Target, a Helicobacter sensor histidine kinase (possibly one domain of it): MVTYNFPHAISDKNENLALHSLLRERLGYFTPFFEQKCIQVQSEIESSHIVASAEKMSCVIDNLLSNAIKYNKKGGKICIVLKEGYLCISDSGCGMSMEESKKIFGRYVRCNDFQGGFGIGLTLVKRICDEYHIRIEVKTQVGQGSSFTLLWN

Starting minibinder: SYLEELYEELKEKFEDFRRKVNEFLRRKKNGELSEEEVERKFEDAFEQVEIIEFDIRVLLAQLKEAGASEELVQKVRKIKRKLKKLKKKIERNQ

The two are predicted to dock like this:
Amino acid sequence: MVTYNFPHAISDKNENLALHSLLRERLGYFTPFFEQKCIQVQSEIESSHIVASAEKMSCVIDNLLSNAIKYNKKGGKICIVLKEGYLCISDSGCGMSMEESKKIFGRYVRCNDFQGGFGIGLTLVKRICDEYHIRIEVKTQVGQGSSFTLLWN
Amino acid sequence: SYLEELYEELKEKFEDFRRKVNEFLRRKKNGELSEEEVERKFEDAFEQVEIIEFDIRVLLAQLKEAGASEELVQKVRKIKRKLKKLKKKIERNQ
């Protein structure tokens, strides 16, 4: 273990994780990144628990938020809904075609000619989701943004 | 660690981008692209620079939060320097 000053990200042991608390903390962590791009964040956060590592779930949340910011437009929106057994992170960015959406967990997301479709961390997100039996779904349309939904029980 | 995996993904993303920029500039020099295509490709290239710059900024912040090794931090900073050089190359060819 490398540090003693980092809240929530220092444990890789599974626990009955209060995901609503972790999500609020990670949203706070990302506030400077939202502000720099003038992104409006709307969240509806209910109590939600999952047996998982705080470190691994922070990784999932961070990478989904990061993607929602970087592929968003300036002045765009991010909507977050957390309920028991359900997390959805939606953005108003460029989105992707149905064909591209079938490939996103293989490191490819396309928005312009120079993007190899590299969603940094999405392969890792998929692997963590598989480990905890979390179903991850994407709903997206070019020009309409993307929605990532995590489901577990 | 998954931070090392994120670094490897970033490195791969940067190298893919560099290859595509070099191919674009080669095609431009050879007259293979219309003026409209050249303008669009420069816009897209600068947009991708911004995306990779964002990825670097987030990863460096995550490494600091986690107290990651100085070796890993310096690997990410090396990509930052390479991206800066590539950005200048794109600007000079515009």

Every structure and binding change here is a model's prediction, not a measurement.

Q: What does F54W+E65F, in the binder's second helix, do to the starting design?

A: Predicted binding is much weaker. W54 keeps phenylalanine's contacts with target F33, I69 and K70 and hydrogen-bonds to S66. F65 gives up the salt bridge to target R26 and the contacts with F6 and Y29. Lost charge pairing or the bulkier ring at 54 could be responsible. The starting design remains the running best.

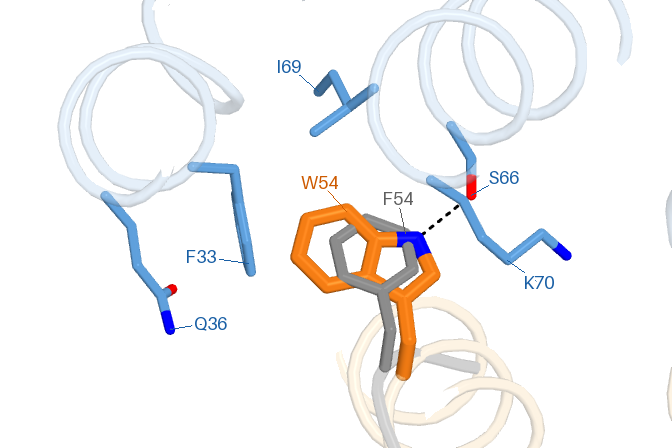
F54W beside target F33, S66, I69 and K70, with the old side chain gray, the new one orange and target residues blue. These views use one predicted model apiece and draw its polar contacts as dashes; the description keeps to bonds found in a majority of the models.

Q: How does I51Y+Q62R, also in the second helix, compare?

A: Predicted affinity increases. I51 touched only target Y71, whereas the longer tyrosine also reaches K70 and Q115. Binder Q62 hydrogen-bonded to target D62; arginine makes that a salt bridge and adds hydrogen bonds to N63 and, through its backbone, Y29. Both swaps plausibly contribute, and both enter the running best.

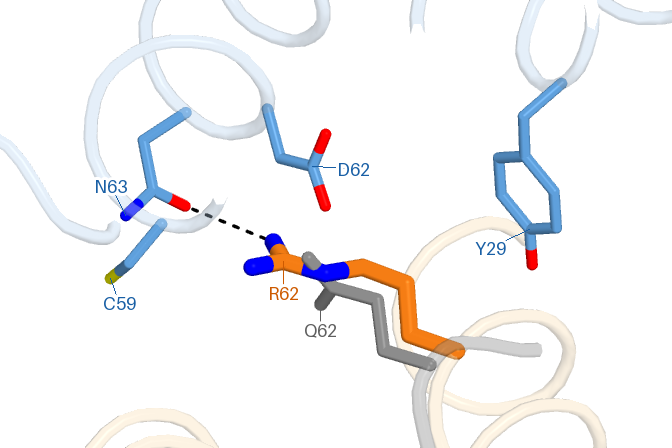
Q62R with target Y29, C59, D62 and N63.

Q: What follows from the second-helix pair K41R+F54V?

A: This mutant is predicted to bind far more weakly. The model cannot place it reliably, so its contacts are unknown. K41 paired with target D113 and touched F114, while F54 lay against S66, I69 and K70. Arginine preserves the charge, making the shrunken side chain at 54 the likelier culprit. Neither swap is kept.

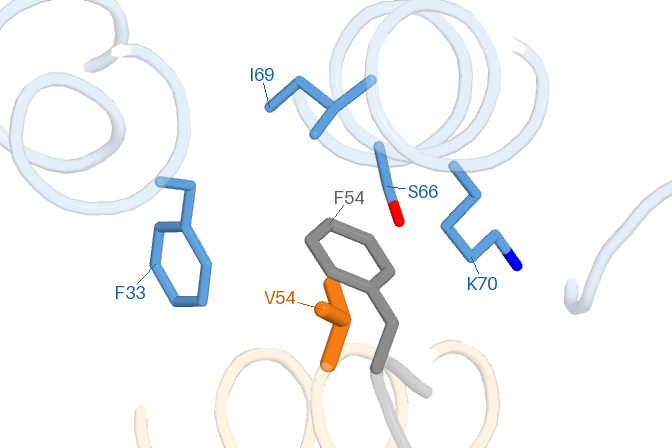
F54V with target F33, S66, I69 and K70.

Q: What about Y51V alone?

A: The swap is expected to hurt. Valine retains the contact with target Y71 but loses K70 and Q115, apparently too short to span them. Y51 stays.

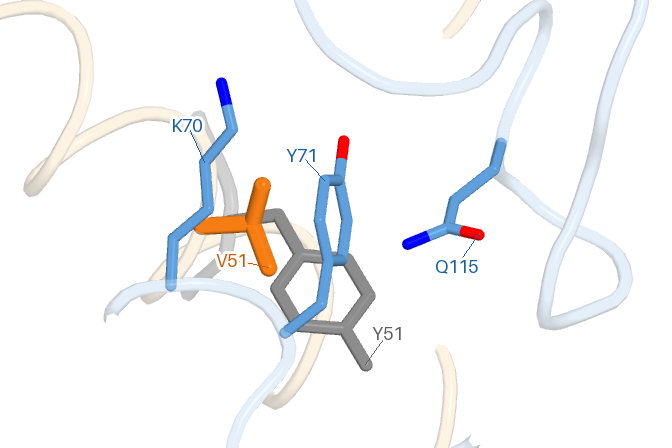
Y51V with target K70, Y71 and Q115.

Q: What does Y2F do at the start of the first helix?

A: Predicted affinity is about the same. Both rings touch target E55, K56, C59, L124 and I128, which suggests the hydroxyl adds little. The running best keeps Y2.

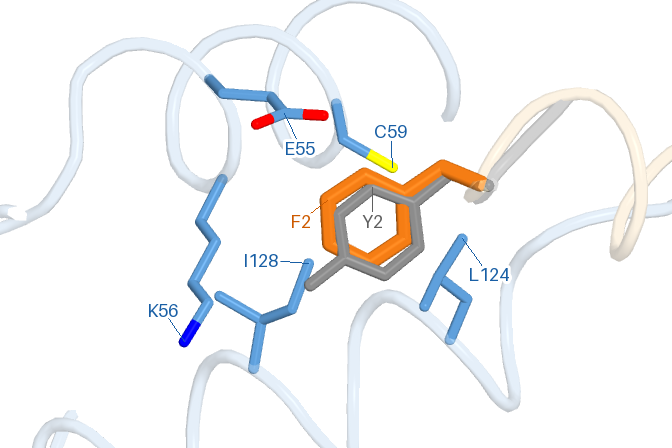
Y2F with target E55, K56, C59, L124 and I128.

Q: How does R57L+E65D, in the second helix, fare?

A: Predicted binding is weaker. R57 only grazed target F33 and Q36, and leucine settles against F33. D65 still touches target Y29 but loses the salt bridge to R26. Aspartate has glutamate's charge with less reach, which may explain the decline, though L57 could share the blame. Both are dropped.

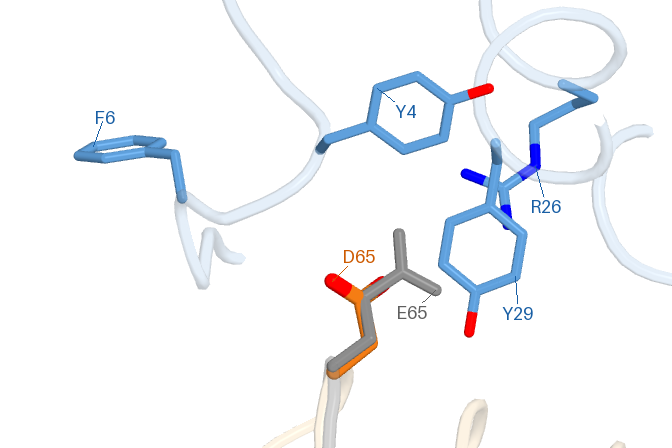
E65D with target Y4, F6, R26 and Y29.

Q: What happens when Y51I restores the original residue?

A: Predicted affinity decreases. Like valine, isoleucine touches target Y71 but misses K70 and Q115. Because binder R62 is still present, this mutant shows that tyrosine makes its own contribution to the prediction, probably through its broad ring. Y51 is retained.

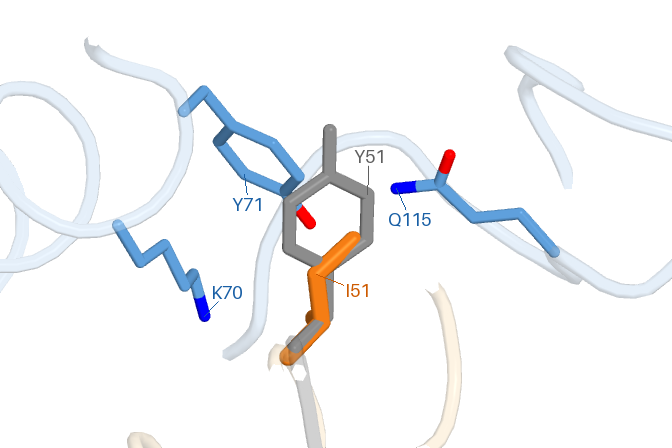
Y51I with target K70, Y71 and Q115.

Q: What is the effect of E5D+E9K in the first helix?

A: The pair is expected to hurt badly. E5 formed a salt bridge with target R127 and touched L124; the shorter aspartate holds neither. E9 hydrogen-bonded to the backbone of target G121, whereas lysine lies against I120 and T123, bringing positive charge near R127. Trading attraction for repulsion is a plausible cause. Both glutamates stay.

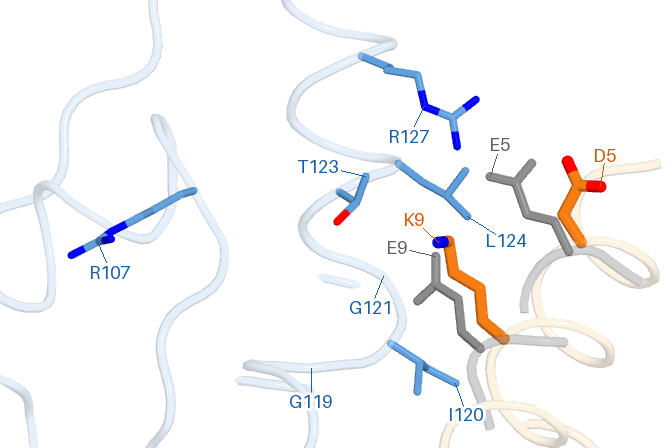
E5D and E9K with target R107, I120, G121, T123, L124 and R127.

Q: What does F54E+V58N do in the middle of the second helix?

A: Predicted binding is far weaker, and the model finds no dependable placement. F54 covered target S66, I69 and K70, and V58 rested against F30 and F33. Charged or polar groups probably suit this largely nonpolar surface poorly, since burying them means stripping away water. The running best is unchanged.

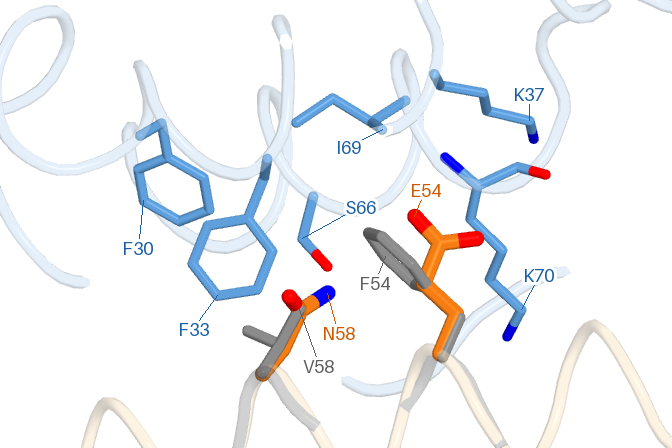
F54E and V58N, laid onto the earlier design's pose, with target F30, F33, S66, I69 and K70.

Q: And R57A+V58L, along the same stretch?

A: Predicted affinity drops sharply. Alanine loses arginine's light touch on target F33 and Q36. Leucine keeps valine's contacts with F30 and F33 and adds S66, but binder A61 loses F33 and binder R62 loses its backbone bond to Y29. The larger side chain may nudge the helix away, though its effect cannot be separated from that of A57. Neither is adopted.

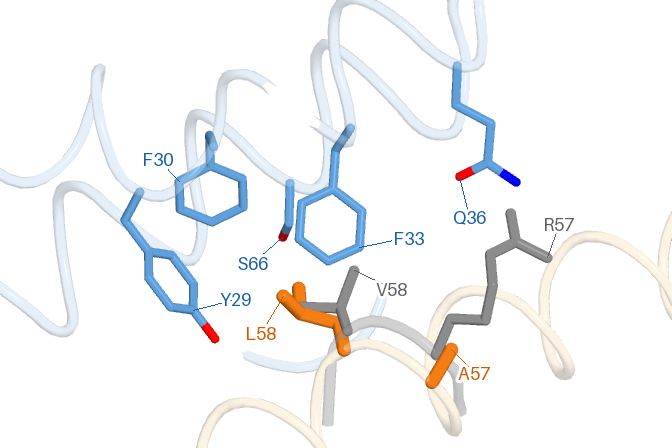
R57A and V58L with target Y29, F30, F33, Q36 and S66.

Q: How does the second-helix mutant Q48H+A61I compare?

A: It is predicted to bind more weakly. H48 preserves glutamine's contacts with target F114 and Q115 and adds a hydrogen bond to the F114 backbone. I61 still touches target F33 but lacks alanine's backbone bond to Y29, and binder D44 and E47 lose contacts with target N112. Extra bulk at either site may shift the helix. Q48 and A61 remain.

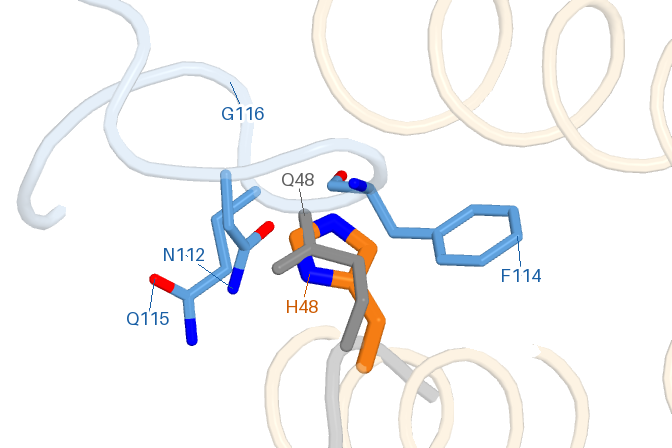
Q48H with target N112, F114, Q115 and G116.

Q: What does the second-helix swap D55S do?

A: Predicted binding weakens greatly. Binder D55 formed a salt bridge with target K70 and lay against K70 and I120. Serine offers only a hydrogen bond to K70. With just one swap involved, this suggests that aspartate's charge and fit matter considerably, and D55 stays.

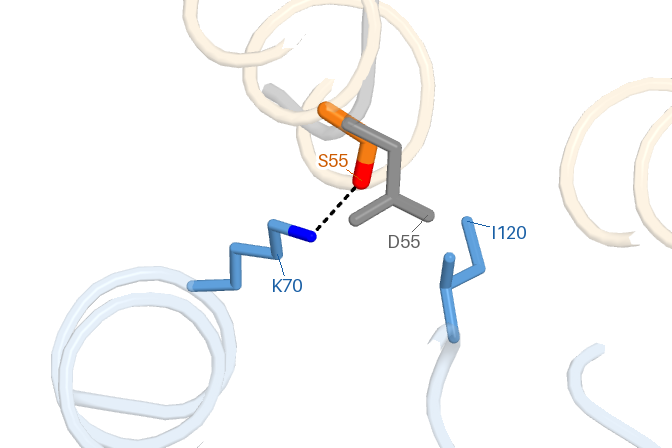
D55S with target K70 and I120.

Q: What about D44Q, earlier in that helix?

A: Predicted affinity is essentially unchanged. D44 touched target N112 and F114, close to the similarly charged D113. Glutamine keeps those contacts, removes the charge and hydrogen-bonds to the backbone of C111 and D113. These apparent gains bring no clear benefit, and the contacts do not say why. The swap is not carried forward.

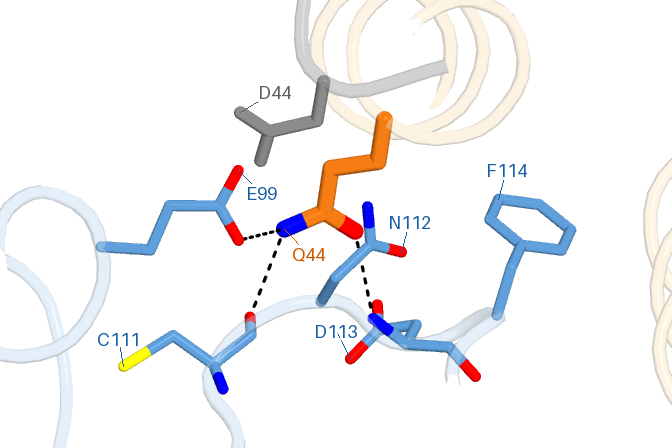
D44Q with target C111, N112, D113 and F114.

Q: How does Y2L fare in the first helix?

A: The swap is expected to help. Leucine keeps the contacts with target E55, K56, C59 and L124 and loses I128, while binder R57 gains a hydrogen bond to target Q36. That bond also appeared with Y2F, so it hardly explains the gain. A compact aliphatic group may simply fit better than either ring. L2 joins the running best.

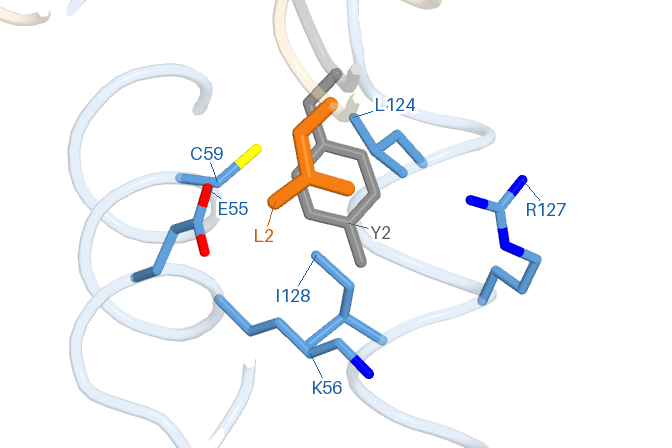
Y2L with target E55, K56, C59, L124 and I128.

Q: What comes of E9D+R40K, one swap in each helix?

A: Predicted affinity decreases. D9 trades glutamate's hydrogen bond to the target G121 backbone for one to I120, and binder K13 and D55 lose contact with I120. K40 fails to hold arginine's salt bridge to target D113. Both swaps conserve charge, so reach and geometry probably matter at one or both sites. E9 and R40 stay.

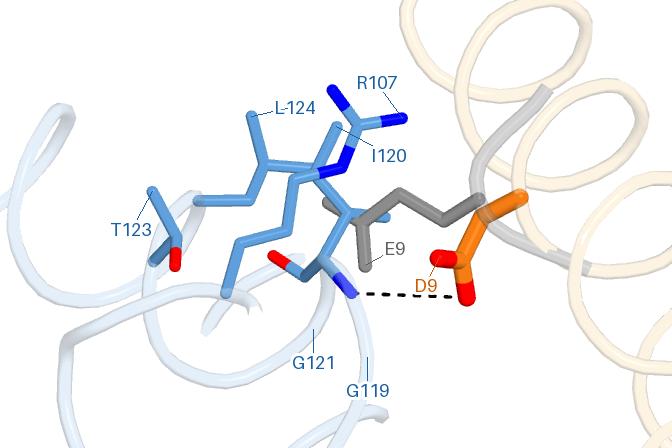
E9D with target G119, I120, G121 and L124.

Q: What does L6M+Y51Q do, again involving both helices?

A: The mutant is predicted to bind much more weakly. L6 rested against target L124, whereas methionine only brushes C59, N63 and L124. Q51 keeps target Y71 and hydrogen-bonds to Q115 but loses K70, as valine and isoleucine did. Looser packing at both sites may add up. Neither swap is kept.

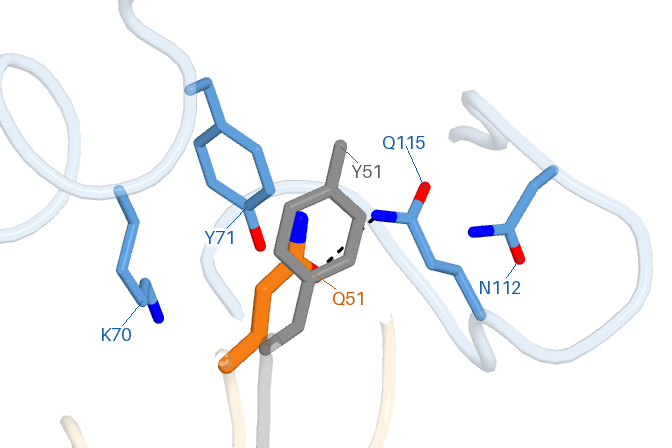
Y51Q with target K70, Y71, N112 and Q115.

Q: What is the effect of D44K+I52Y in the second helix?

A: Predicted binding is stronger. K44 keeps target F114, gives up N112 and removes a negative charge near D113. Removing that charge did little in D44Q, so a positive charge may be what helps, although no salt bridge appears. Binder residue 52 has no consistent target contact as isoleucine or tyrosine, but could act indirectly. The contacts leave the credit unsettled, and both swaps enter the running best.

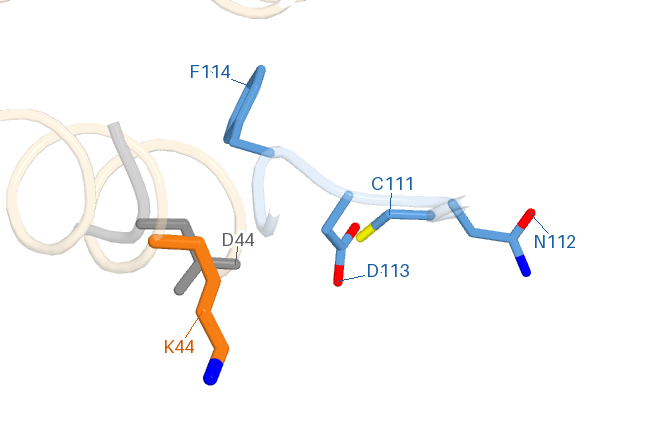
D44K with target C111, N112, D113 and F114.

The best design overall carries Y2L+D44K+I51Y+I52Y+Q62R. It has a confidently modelled interface and is predicted to bind far more tightly than the starting design.

Final sequence: SLLEELYEELKEKFEDFRRKVNEFLRRKKNGELSEEEVERKFEKAFEQVEYYEFDIRVLLARLKEAGASEELVQKVRKIKRKLKKLKKKIERNQ

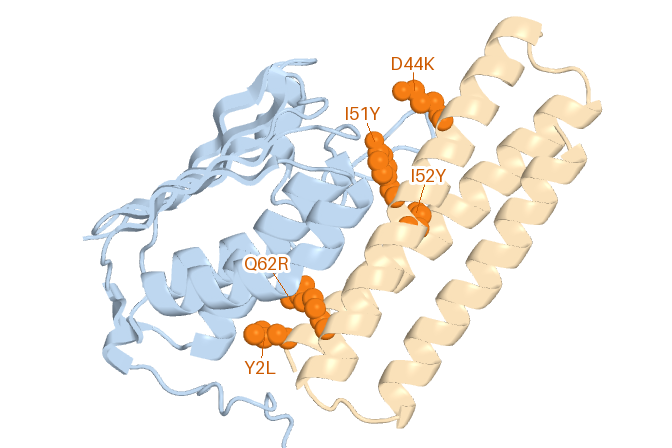
The whole final complex, with the target pale blue, the binder pale orange and side chains that differ from the start as orange spheres.

For this target, the predictions favor well-fitted nonpolar side chains with precisely placed charges around them. On the binder's second helix, that means tyrosine at 51 against target K70 and Y71, phenylalanine at 54 against S66, I69 and K70, and small residues at 58 and 61 beside F33. On the first helix, leucines at 2 and 6 meet target L124. Binder F17, V21, F24 and A45 surround target F114 in the model, though none was varied.

Among the charges, the clearest case is binder D55 opposite target K70. The favored design also pairs binder E5, E12 and E65 with target R127, R107 and R26, binder R62 with target D62, and binder R40 and K41 with target D113, with K44 nearby. Binder E9 bonds to the backbone of target G121.

The predictions argue against smaller side chains at 51 and losing the acid at 55. With less certainty, because these swaps came in pairs, they also disfavor replacing F54, adding bulk at 58 or 61, putting positive charge near target R127 and shortening side chains that make salt bridges.